# An antibody Fv against S-adenosylmethionine decarboxylase

The target was the S-adenosylmethionine decarboxylase proenzyme from Pseudomonadota, precursor of an enzyme of polyamine synthesis. The site spanned two helices and a neighbouring strand, mixing charged side chains with alanine-rich surface. All structures and binding outcomes here were computed, not measured.

Target sequence: MSTPPRHPHGRHLLLDLAGIVPARLTDPAQLEAALRDAARLAGATVLSAHFHHFGEGGGVTGVLLLSESHISIHTWPEHGFAAVDIFMCGGTRPERAAESIAAALEAGHARQHDMPRGKRPDGAGDGA

Starting Fv: VH: QVQLQETGGGLVQPGGSMKISCVTSGFTLKFHSMSWVRQSPGKGLEWVAEILSPSFGSTTYYAPSVKGRFTVSRDDSQNMVYLQMNNLRAEDTGIYYCAQFDFPRRYMAYWGQGTTVTVSS VL: DIVLTQTPLTLPVSPGQRATISCRASQSVDGTLMTFLNWYQQKPGQPPKLLVHAGSKLASGVPARFSGSGSGTDFTLTIHPVEPEDFATYYCQQVLAEPWTFGGGTKLEIK

The predicted pose of the binder on its target:
């Protein structure tokens, strides 16, 4: 290969949301809409989505596939809680997506962990 | 009662630097995103900068017109928000407001009285 | 940048009348779940004060004589009936996309 691809880099935001009214956590269509709005604000392009509702007042688990990686969510209406992961490569604003999702769910509390992604475990590309 | 008070404005030469402050009271600053907005007769109202709450990493955002020259920061224990302005230009002249930004719904909920920055050529 | 064009620039009106202020965006400011357009009132010597958010939702303490309407690119602030304390400058703001931008303002004046 004459030119290797650019080495991957990204940010992975792990977002815990609490104090959410249960009704905000049970509708897969509304949750998909929230994630689509968040992706747009963050500067990402949506490719596809898949959301599953567990039924009978249960939660939702889902994923939004992006050109820039993905956003996933899992909700627990019985605890007023959602776990979100936002994985986005460079040129995006993943914190804007995190805020947008927290806002759309009307979360009372949020906790975020931010992790860099793309460092190779074999050391290849370091210093190149 | 929510109160915001900007201080530190004044006259500065082009290319100079100035730091302005926003003293907050009547709410718990660490739970809120905060914005700086400026106003001038020639440009009207212009969003300048924003700093997110610590829950979202205290991440900062800037209008293109000030990016690289201005730095927003916060000291939540002192109820303070700051705007460091470097390499000032005549077009930076205006009244600078700090505002509590309700990011969930995206509006400036409460505004300070403003502090005037004059960049004289 | 999303450009907001307000019309008219100056609106003369008598107390008791209806005032209608238009804001047109260079592109849609609708999100999937809500509209990202706000209205502010500014009196001389004072900072702006929030009147309407999300296109049509009145802020706390704002009298019912104010209403926001519209979608997409075309928005209206209506004041009916106009009261003496309503003479001020009104600004729309979009918050769909950075940078957040404001309209140029509409000055409501006594006719």
């Amino acid at each position: 290969m004459s030119t290797p691809p650019r080495h991957p880099h990204g940010r992975h935001l792990l977002l815990d949301l609490a104090g959410i009214v249960p009704a905000r956590l049970t509708d897969p269509a509304q949750l998909e809409a929230a994630l689509r709005d968040a992706a747009r604000l963050a500067g990402a392009t949506v490719l596809s989505a898949h959301f599953h509702h567990f039924g009978e007042g249960g939660g939702v688990t889902g994923v939004l596939l992006l050109s820039e990686s993905h956003i996933s969510i899992h909700t627990w209406p019985e605890h007023g809680f959602a776990a979100v992961d936002i994985f986005m490569c460079g040129g995006t604003r993943p914190e804007r997506a995190a805020e947008s999702i927290a806002a759309a769910l009307e979360a009372g509390h949020a906790r975020q962990h931010d992790m860099p992604r793309g460092k190779r475990p074999d050391g290849a590309g370091d210093g190149a | 009662q929510v109160q915001l008070q900007e201080t530190g404005g004044g006259l500065v030469q082009p290319g100079g630097s100035m730091k302005i402050s926003c003293v907050t009271s009547g709410f718990t600053l660490k739970f809120h995103s905060m914005s700086w907005v400026r106003q001038s007769p020639g440009k009207g109202l212009e969003w300048v900068a924003e700093i997110l709450s610590p829950s979202f990493g205290s991440t900062t955002y800037y209008a293109p017109s000030v990016k690289g020259r201005f730095t927003v920061s916060r000291d939540d224990s002192q109820n303070m928000v700051y705007l460091q302005m470097n390499n000032l230009r005549a077009e930076d002249t205006g009244i600078y407001y700090c505002a509590q930004f309700d990011f969930p719904r995206r509006y400036m909920a409460y505004w300070g009285q403003g502090t005037t920055v004059t960049v004289s050529s | 940048d999303i450009v907001l064009t307000q019309t008219p620039l100056t609106l003369p009106v008598s107390p008791g009348q209806r005032a209608t202020i238009s804001c047109r965006a260079s592109q849609s400011v609708d999100g999937t779940l809500m509209t990202f357009l706000n209205w502010y009132q500014q009196k001389p010597g004072q900072p702006p004060k929030l009147l309407v958010h999300a296109g049509s939702k009145l802020a706390s303490g704002v009298p019912a004589r104010f209403s926001g309407s519209g979608s997409g690119t075309d928005f209206t602030l209506t004041i009916h009936p106009v009261e003496p304390e309503d003479f001020a400058t009104y600004y729309c703001q979009q918050v769909l996309a950075e940078p957040w931008t404001f309209g140029g303002g509409t000055k409501l004046e006594i006719k």

Numbering is sequential along each chain, not by an antibody scheme. The starting light chain met the target helix bearing D37, R40 and L41, and both chains met the helix bearing R96 and E99. Each mutant was built from, and compared with, the best design so far, called the reference.

## Around the target's R40, R96 and E99

Compared with the reference, the binder carrying light-chain L96→Y/E98→D showed a large loss of predicted affinity. In CDR-L3, L96 had packed against the target's R40, and E98 had formed a salt bridge with the target's R96. The mutant had no reliable pose, so neither the bulkier ring nor the shorter acid could be singled out.

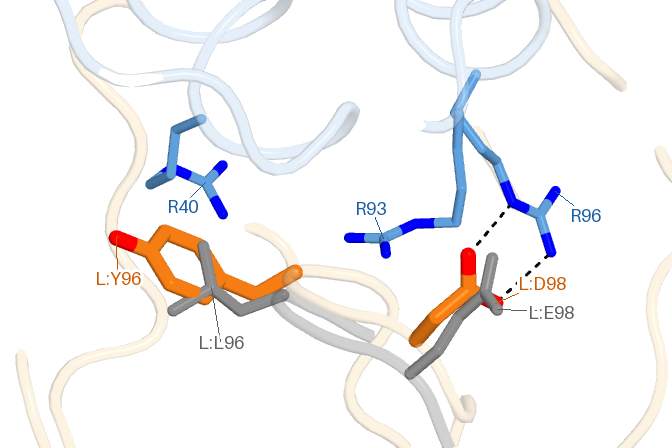
Light-chain L96→Y/E98→D beside target R40, R93 and R96, with old side chains gray, new ones orange and target residues blue. Throughout, dashed lines are the polar contacts of just the one model drawn; the text counts only contacts that most of the models share.

With heavy-chain S33→I, the binder was predicted to bind much less readily. This CDR-H1 serine had hydrogen-bonded to the target's E99. No dependable pose emerged, but isoleucine lacks a hydroxyl and may have crowded the carboxylate with nonpolar bulk.

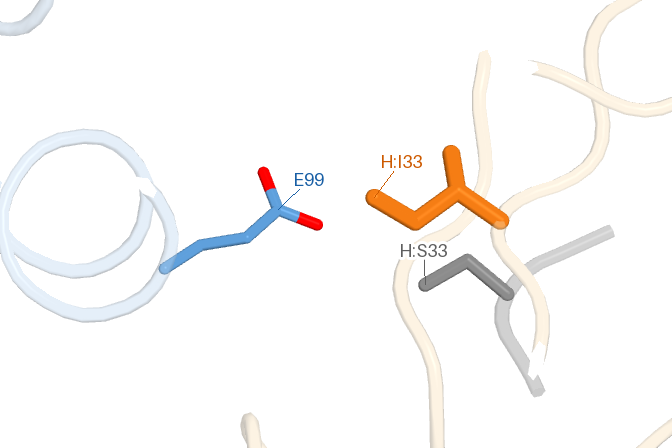
Heavy-chain S33→I beside target E99.

## The light-chain loops and the tip of CDR-H2

Under light-chain T32→A/L33→I, the modelled interface became weaker. Both CDR-L1 residues had rested against the target's A33 and made backbone hydrogen bonds to its D37, with T32 adding a side-chain bond. Losing that hydroxyl or branching the neighbouring side chain could have disturbed the loop, though the mutant's placement was uncertain.

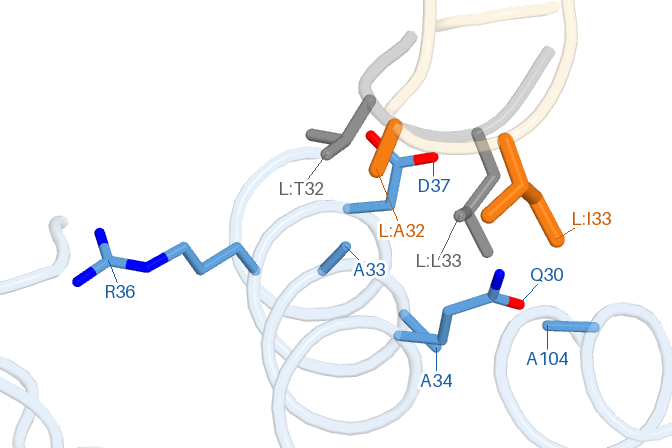
Light-chain T32→A/L33→I near target A33, A34 and D37.

Modelling placed heavy-chain S55→G with light-chain L33→V far below the reference. S55, in CDR-H2, had lain against the target's A110, and L33 had covered the target's A33 and A34. Both swaps trimmed side chains, but without a trustworthy pose their effects were unclear.

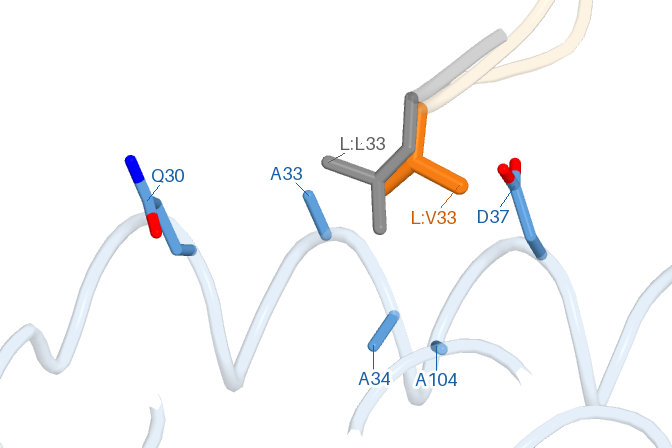
Light-chain L33→V near target A33, A34 and D37.

The binder carrying heavy-chain S55→T showed essentially no change in predicted affinity. Threonine kept the contact with the target's A110, while heavy-chain F56 lost its own and heavy-chain L52 gained one with the target's E95. The extra methyl seemed to be accommodated without benefit, and serine stayed.

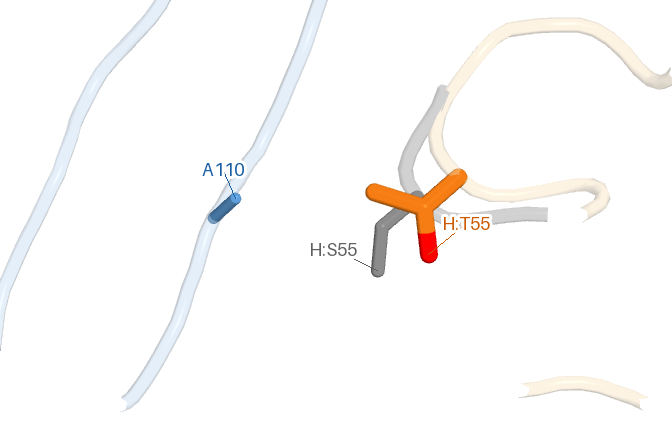
Heavy-chain S55→T beside target A110.

Given heavy-chain G57→H and light-chain L96→S, the binder was expected to bind less readily. G57 had only grazed the target's Q112, whereas L96 had leaned on the target's R40. Serine offers little surface to an arginine's aliphatic stem, and histidine might strain a loop at a glycine position, but no firm pose supported either explanation.

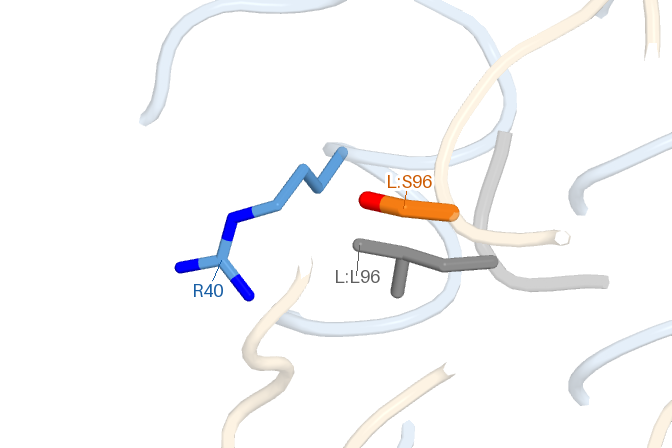
Light-chain L96→S beside target R40.

Under light-chain E98→R, the predicted interface became much weaker. The swap put a positive charge where an acid had paired with the target's R96, near its R93. Repulsion was the likely cause, although the mutant could not be placed with confidence.

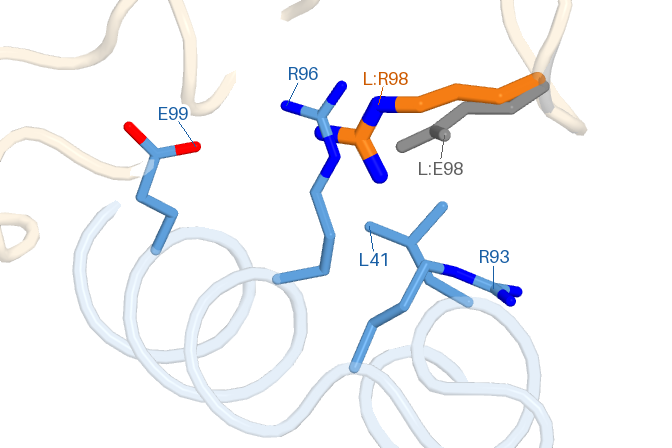
Light-chain E98→R, laid onto the earlier design's pose, with target L41, R93, R96 and E99.

Heavy-chain S55→D with light-chain D30→E fell far below the reference in the predictions. One swap brought a charge next to the target's A110, and the other lengthened a CDR-L1 residue whose hydrogen bond to the target's R40 involved the backbone. No convincing pose was found, and the cause stayed unresolved.

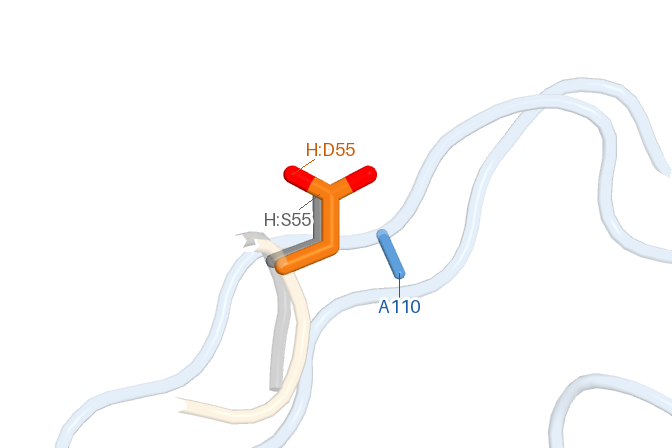
Heavy-chain S55→D beside target A110.

## The charged faces of the two helices

Relative to the reference, light-chain F36→Y/E98→D showed a large gain in predicted affinity. F36, in CDR-L1, had made no lasting contact, whereas tyrosine hydrogen-bonded to the target's D37 and packed against its L41. The shorter acid, D98, formed salt bridges with both R93 and R96 of the target, where glutamate had bridged only R96. Light-chain S28 also gained a backbone hydrogen bond to the target's R40.

Either swap could have contributed, and both were carried into the new reference. Since E98→D was accommodated here, L96→Y became the likelier culprit in the first mutant.

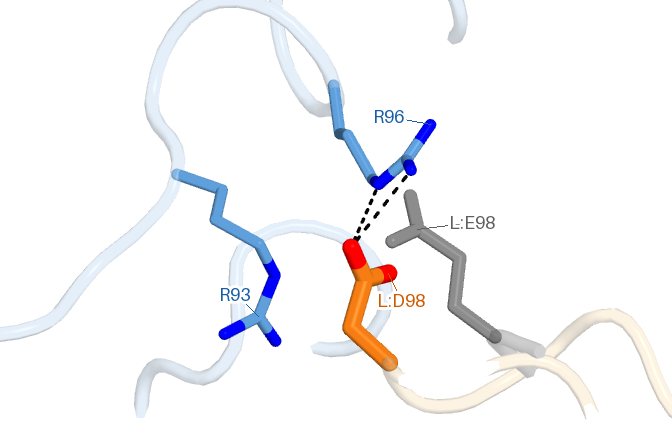
Light-chain E98→D beside target R93 and R96.

With heavy-chain S33→A/L52→H, the binder was predicted to bind less readily. Alanine gave up the hydrogen bond to the target's E99. In CDR-H2, leucine had packed against the target's E95 and E99, while histidine kept only the E99 packing and hydrogen-bonded to the target's R96 and E99. Heavy-chain T59 and Y61 also bonded to E99, but T59 lost its bond to E95. The new hydrogen bonds apparently did not repay what was lost.

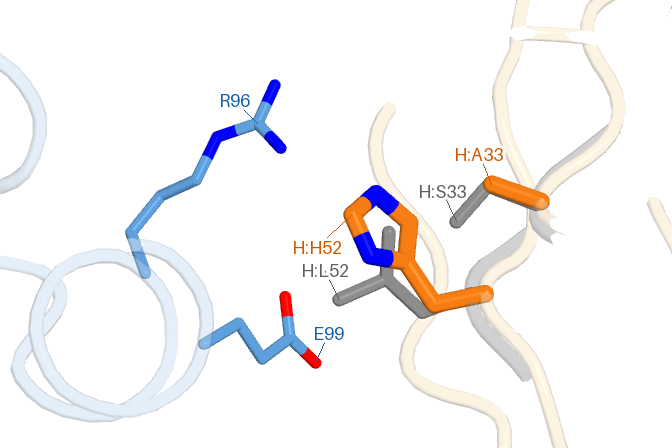
Heavy-chain S33→A/L52→H beside target R96 and E99, with the old binder laid onto the new pose.

Under heavy-chain L52→P, the computed interface became much weaker. Proline left the target's E95 and scarcely reached its E99. Heavy-chain S33 lost its bond to E99, and packing was lost on the target's R96 and A103. Such widespread changes suggested that proline's constrained backbone had shifted the fit.

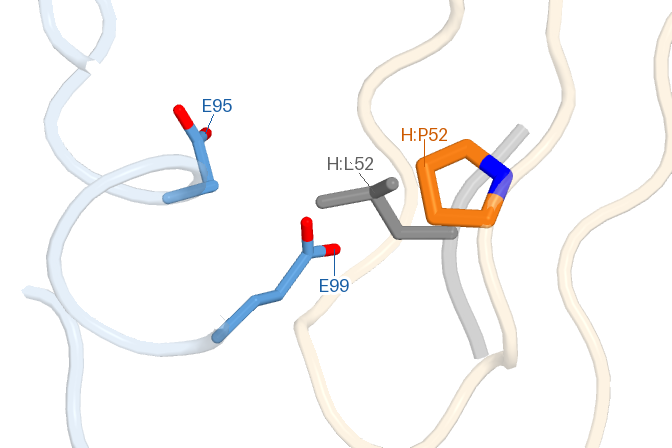
Heavy-chain L52→P beside target E95 and E99.

The predictions put light-chain S28→T/D98→P below the reference. T28 lacked serine's backbone hydrogen bond to the target's R40. P98 packed against the target's L41 and R96 but could form neither salt bridge, and light-chain Y36 lost its contact with L41. Removing the acid plausibly cost the most, though it was not tested alone.

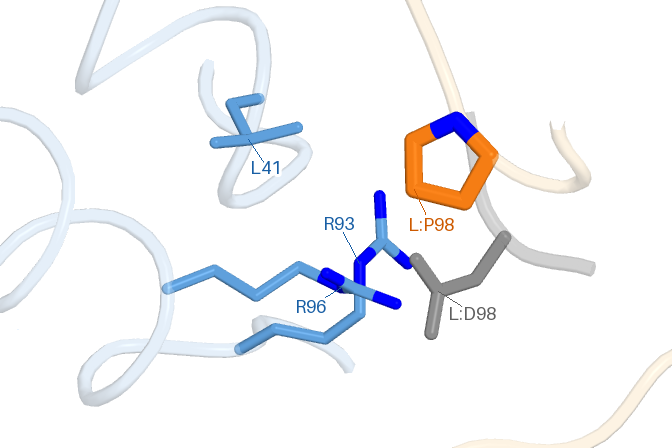
Light-chain D98→P beside target L41, R93 and R96.

## CDR-H2 between helix and strand

Against the reference, heavy-chain S55→G showed no real change in predicted affinity and was not kept. Serine by now only brushed the target's A110 and Q112, and glycine brushed Q112 alone. This tolerance pointed to light-chain L33→V in the earlier pairing, although the reference had since changed. Light-chain S28 also lost its bond to the target's R40, suggesting that this bond mattered little.

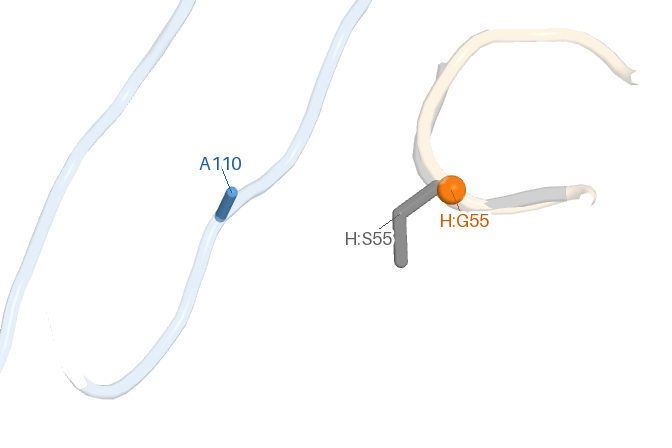
Heavy-chain S55→G beside target A110.

Carrying heavy-chain L52→I, the binder was expected to bind about as before. Isoleucine packed against the target's E95 and E99 just as leucine had, so either aliphatic shape seemed able to cover the glutamate stems. Leucine was retained.

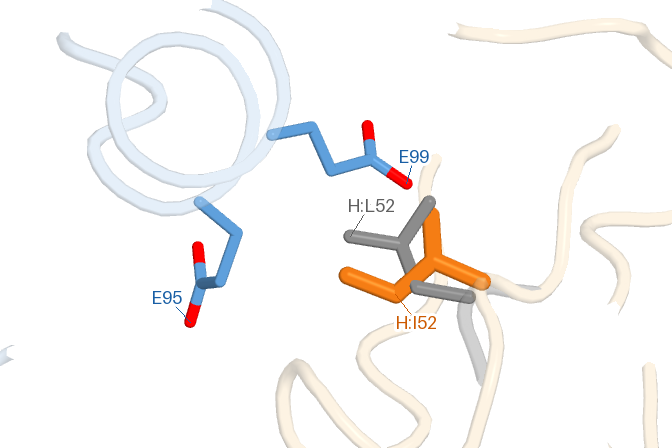
Heavy-chain L52→I beside target E95 and E99.

Under heavy-chain S55→R, the modelled interface became stronger, and this mutant became the reference. Arginine made only glancing contact with the target's G108, A110 and Q112, much like serine's light touch on the last two. It formed no salt bridge, and the contacts did not explain the gain.

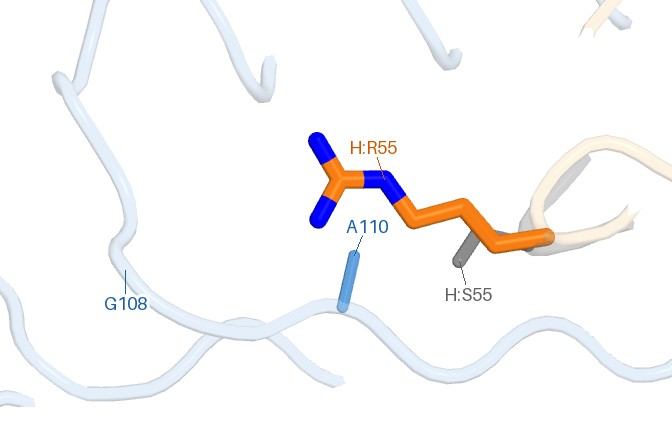
Heavy-chain S55→R near target G108 and A110.

Modelling ranked heavy-chain F56→K/T59→K far below the reference. F56 had covered the target's A98, E99 and A102, but lysine reached only E99. K59 still packed against the target's E95, yet lost threonine's hydrogen bond to it and approached the like-charged target R11. Heavy-chain S33 again lost its bond to E99. Nearby acids apparently could not make up for poorer packing and possible repulsion.

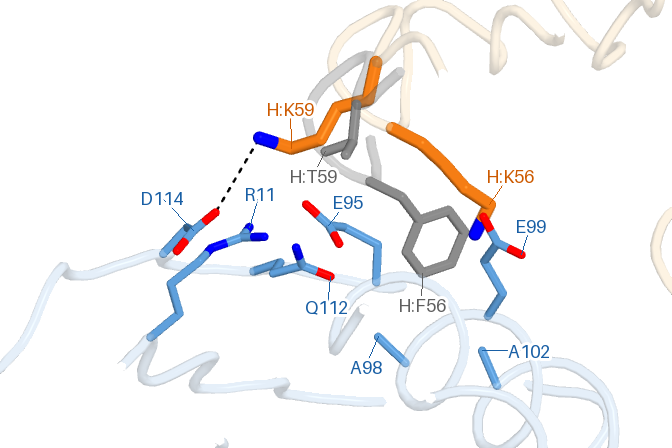
Heavy-chain F56→K/T59→K among target R11, E95, A98, E99 and A102.

## CDR-H3 at the end of the helix

In comparison to the reference, heavy-chain F103→A/P104→R showed a gain in predicted affinity, and both swaps were kept. The smaller residue at 103 held on to the target's E99 but let go of the target's A103. R104 preserved proline's packing on that target alanine and added a salt bridge to the target's E106. Elsewhere, heavy-chain Y61 traded its hydrogen bond to the target's E95 for one to the backbone of R96. The new ion pair was a plausible source of the gain, but neither swap was isolated.

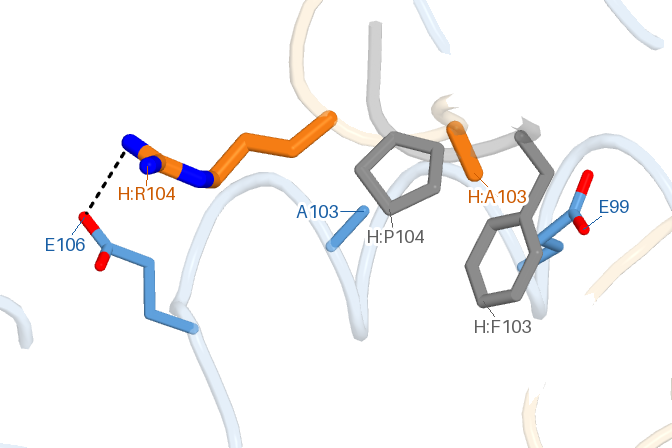
Heavy-chain F103→A/P104→R beside target E99, A103 and E106.

## What the target wants from a binder

The best design combined light-chain F36→Y/E98→D with heavy-chain S55→R/F103→A/P104→R. It was predicted to bind far better than the start, with a confidently modelled interface.

Final Fv: VH: QVQLQETGGGLVQPGGSMKISCVTSGFTLKFHSMSWVRQSPGKGLEWVAEILSPRFGSTTYYAPSVKGRFTVSRDDSQNMVYLQMNNLRAEDTGIYYCAQFDARRRYMAYWGQGTTVTVSS VL: DIVLTQTPLTLPVSPGQRATISCRASQSVDGTLMTYLNWYQQKPGQPPKLLVHAGSKLASGVPARFSGSGSGTDFTLTIHPVEPEDFATYYCQQVLADPWTFGGGTKLEIK

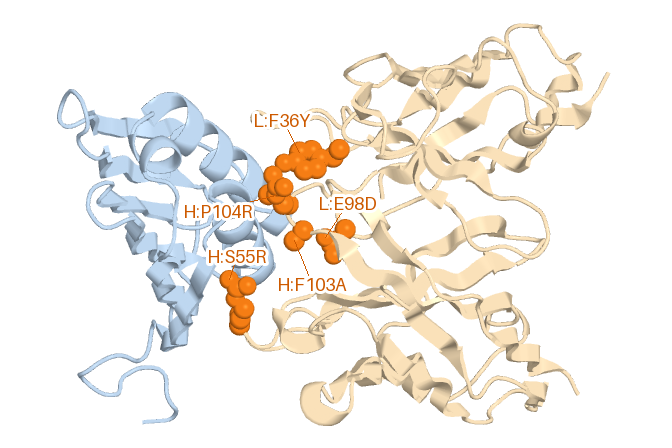
The whole final complex, with the target pale blue, the binder pale orange and side chains that differ from the start as orange spheres.

On the light chain, the predictions favored an acid at 98, aspartate in the best design, facing the target's R93 and R96. It came with tyrosine at 36, serving the target's D37 and L41. They also favored leaving T32 and L33 against the target's A33 and D37, and L96 against its R40, though these were only changed in pairs.

On the heavy chain, they favored a small hydrogen-bond donor at 33 for the target's E99, and leucine or isoleucine at 52. The best design kept F56 over the target's A98 and A102, and T59 bonded to its E95. Arginine at 104, alongside alanine at 103, reached the target's E106. Position 55 accepted glycine or threonine and did best with arginine, for unclear reasons.

The predictions disfavored a positive charge at light-chain 98, isoleucine at heavy-chain 33, proline at heavy-chain 52, and paired lysines at heavy-chain 56 and 59. Added charge appeared to help most reliably when the packing and hydrogen bonds around it were largely preserved.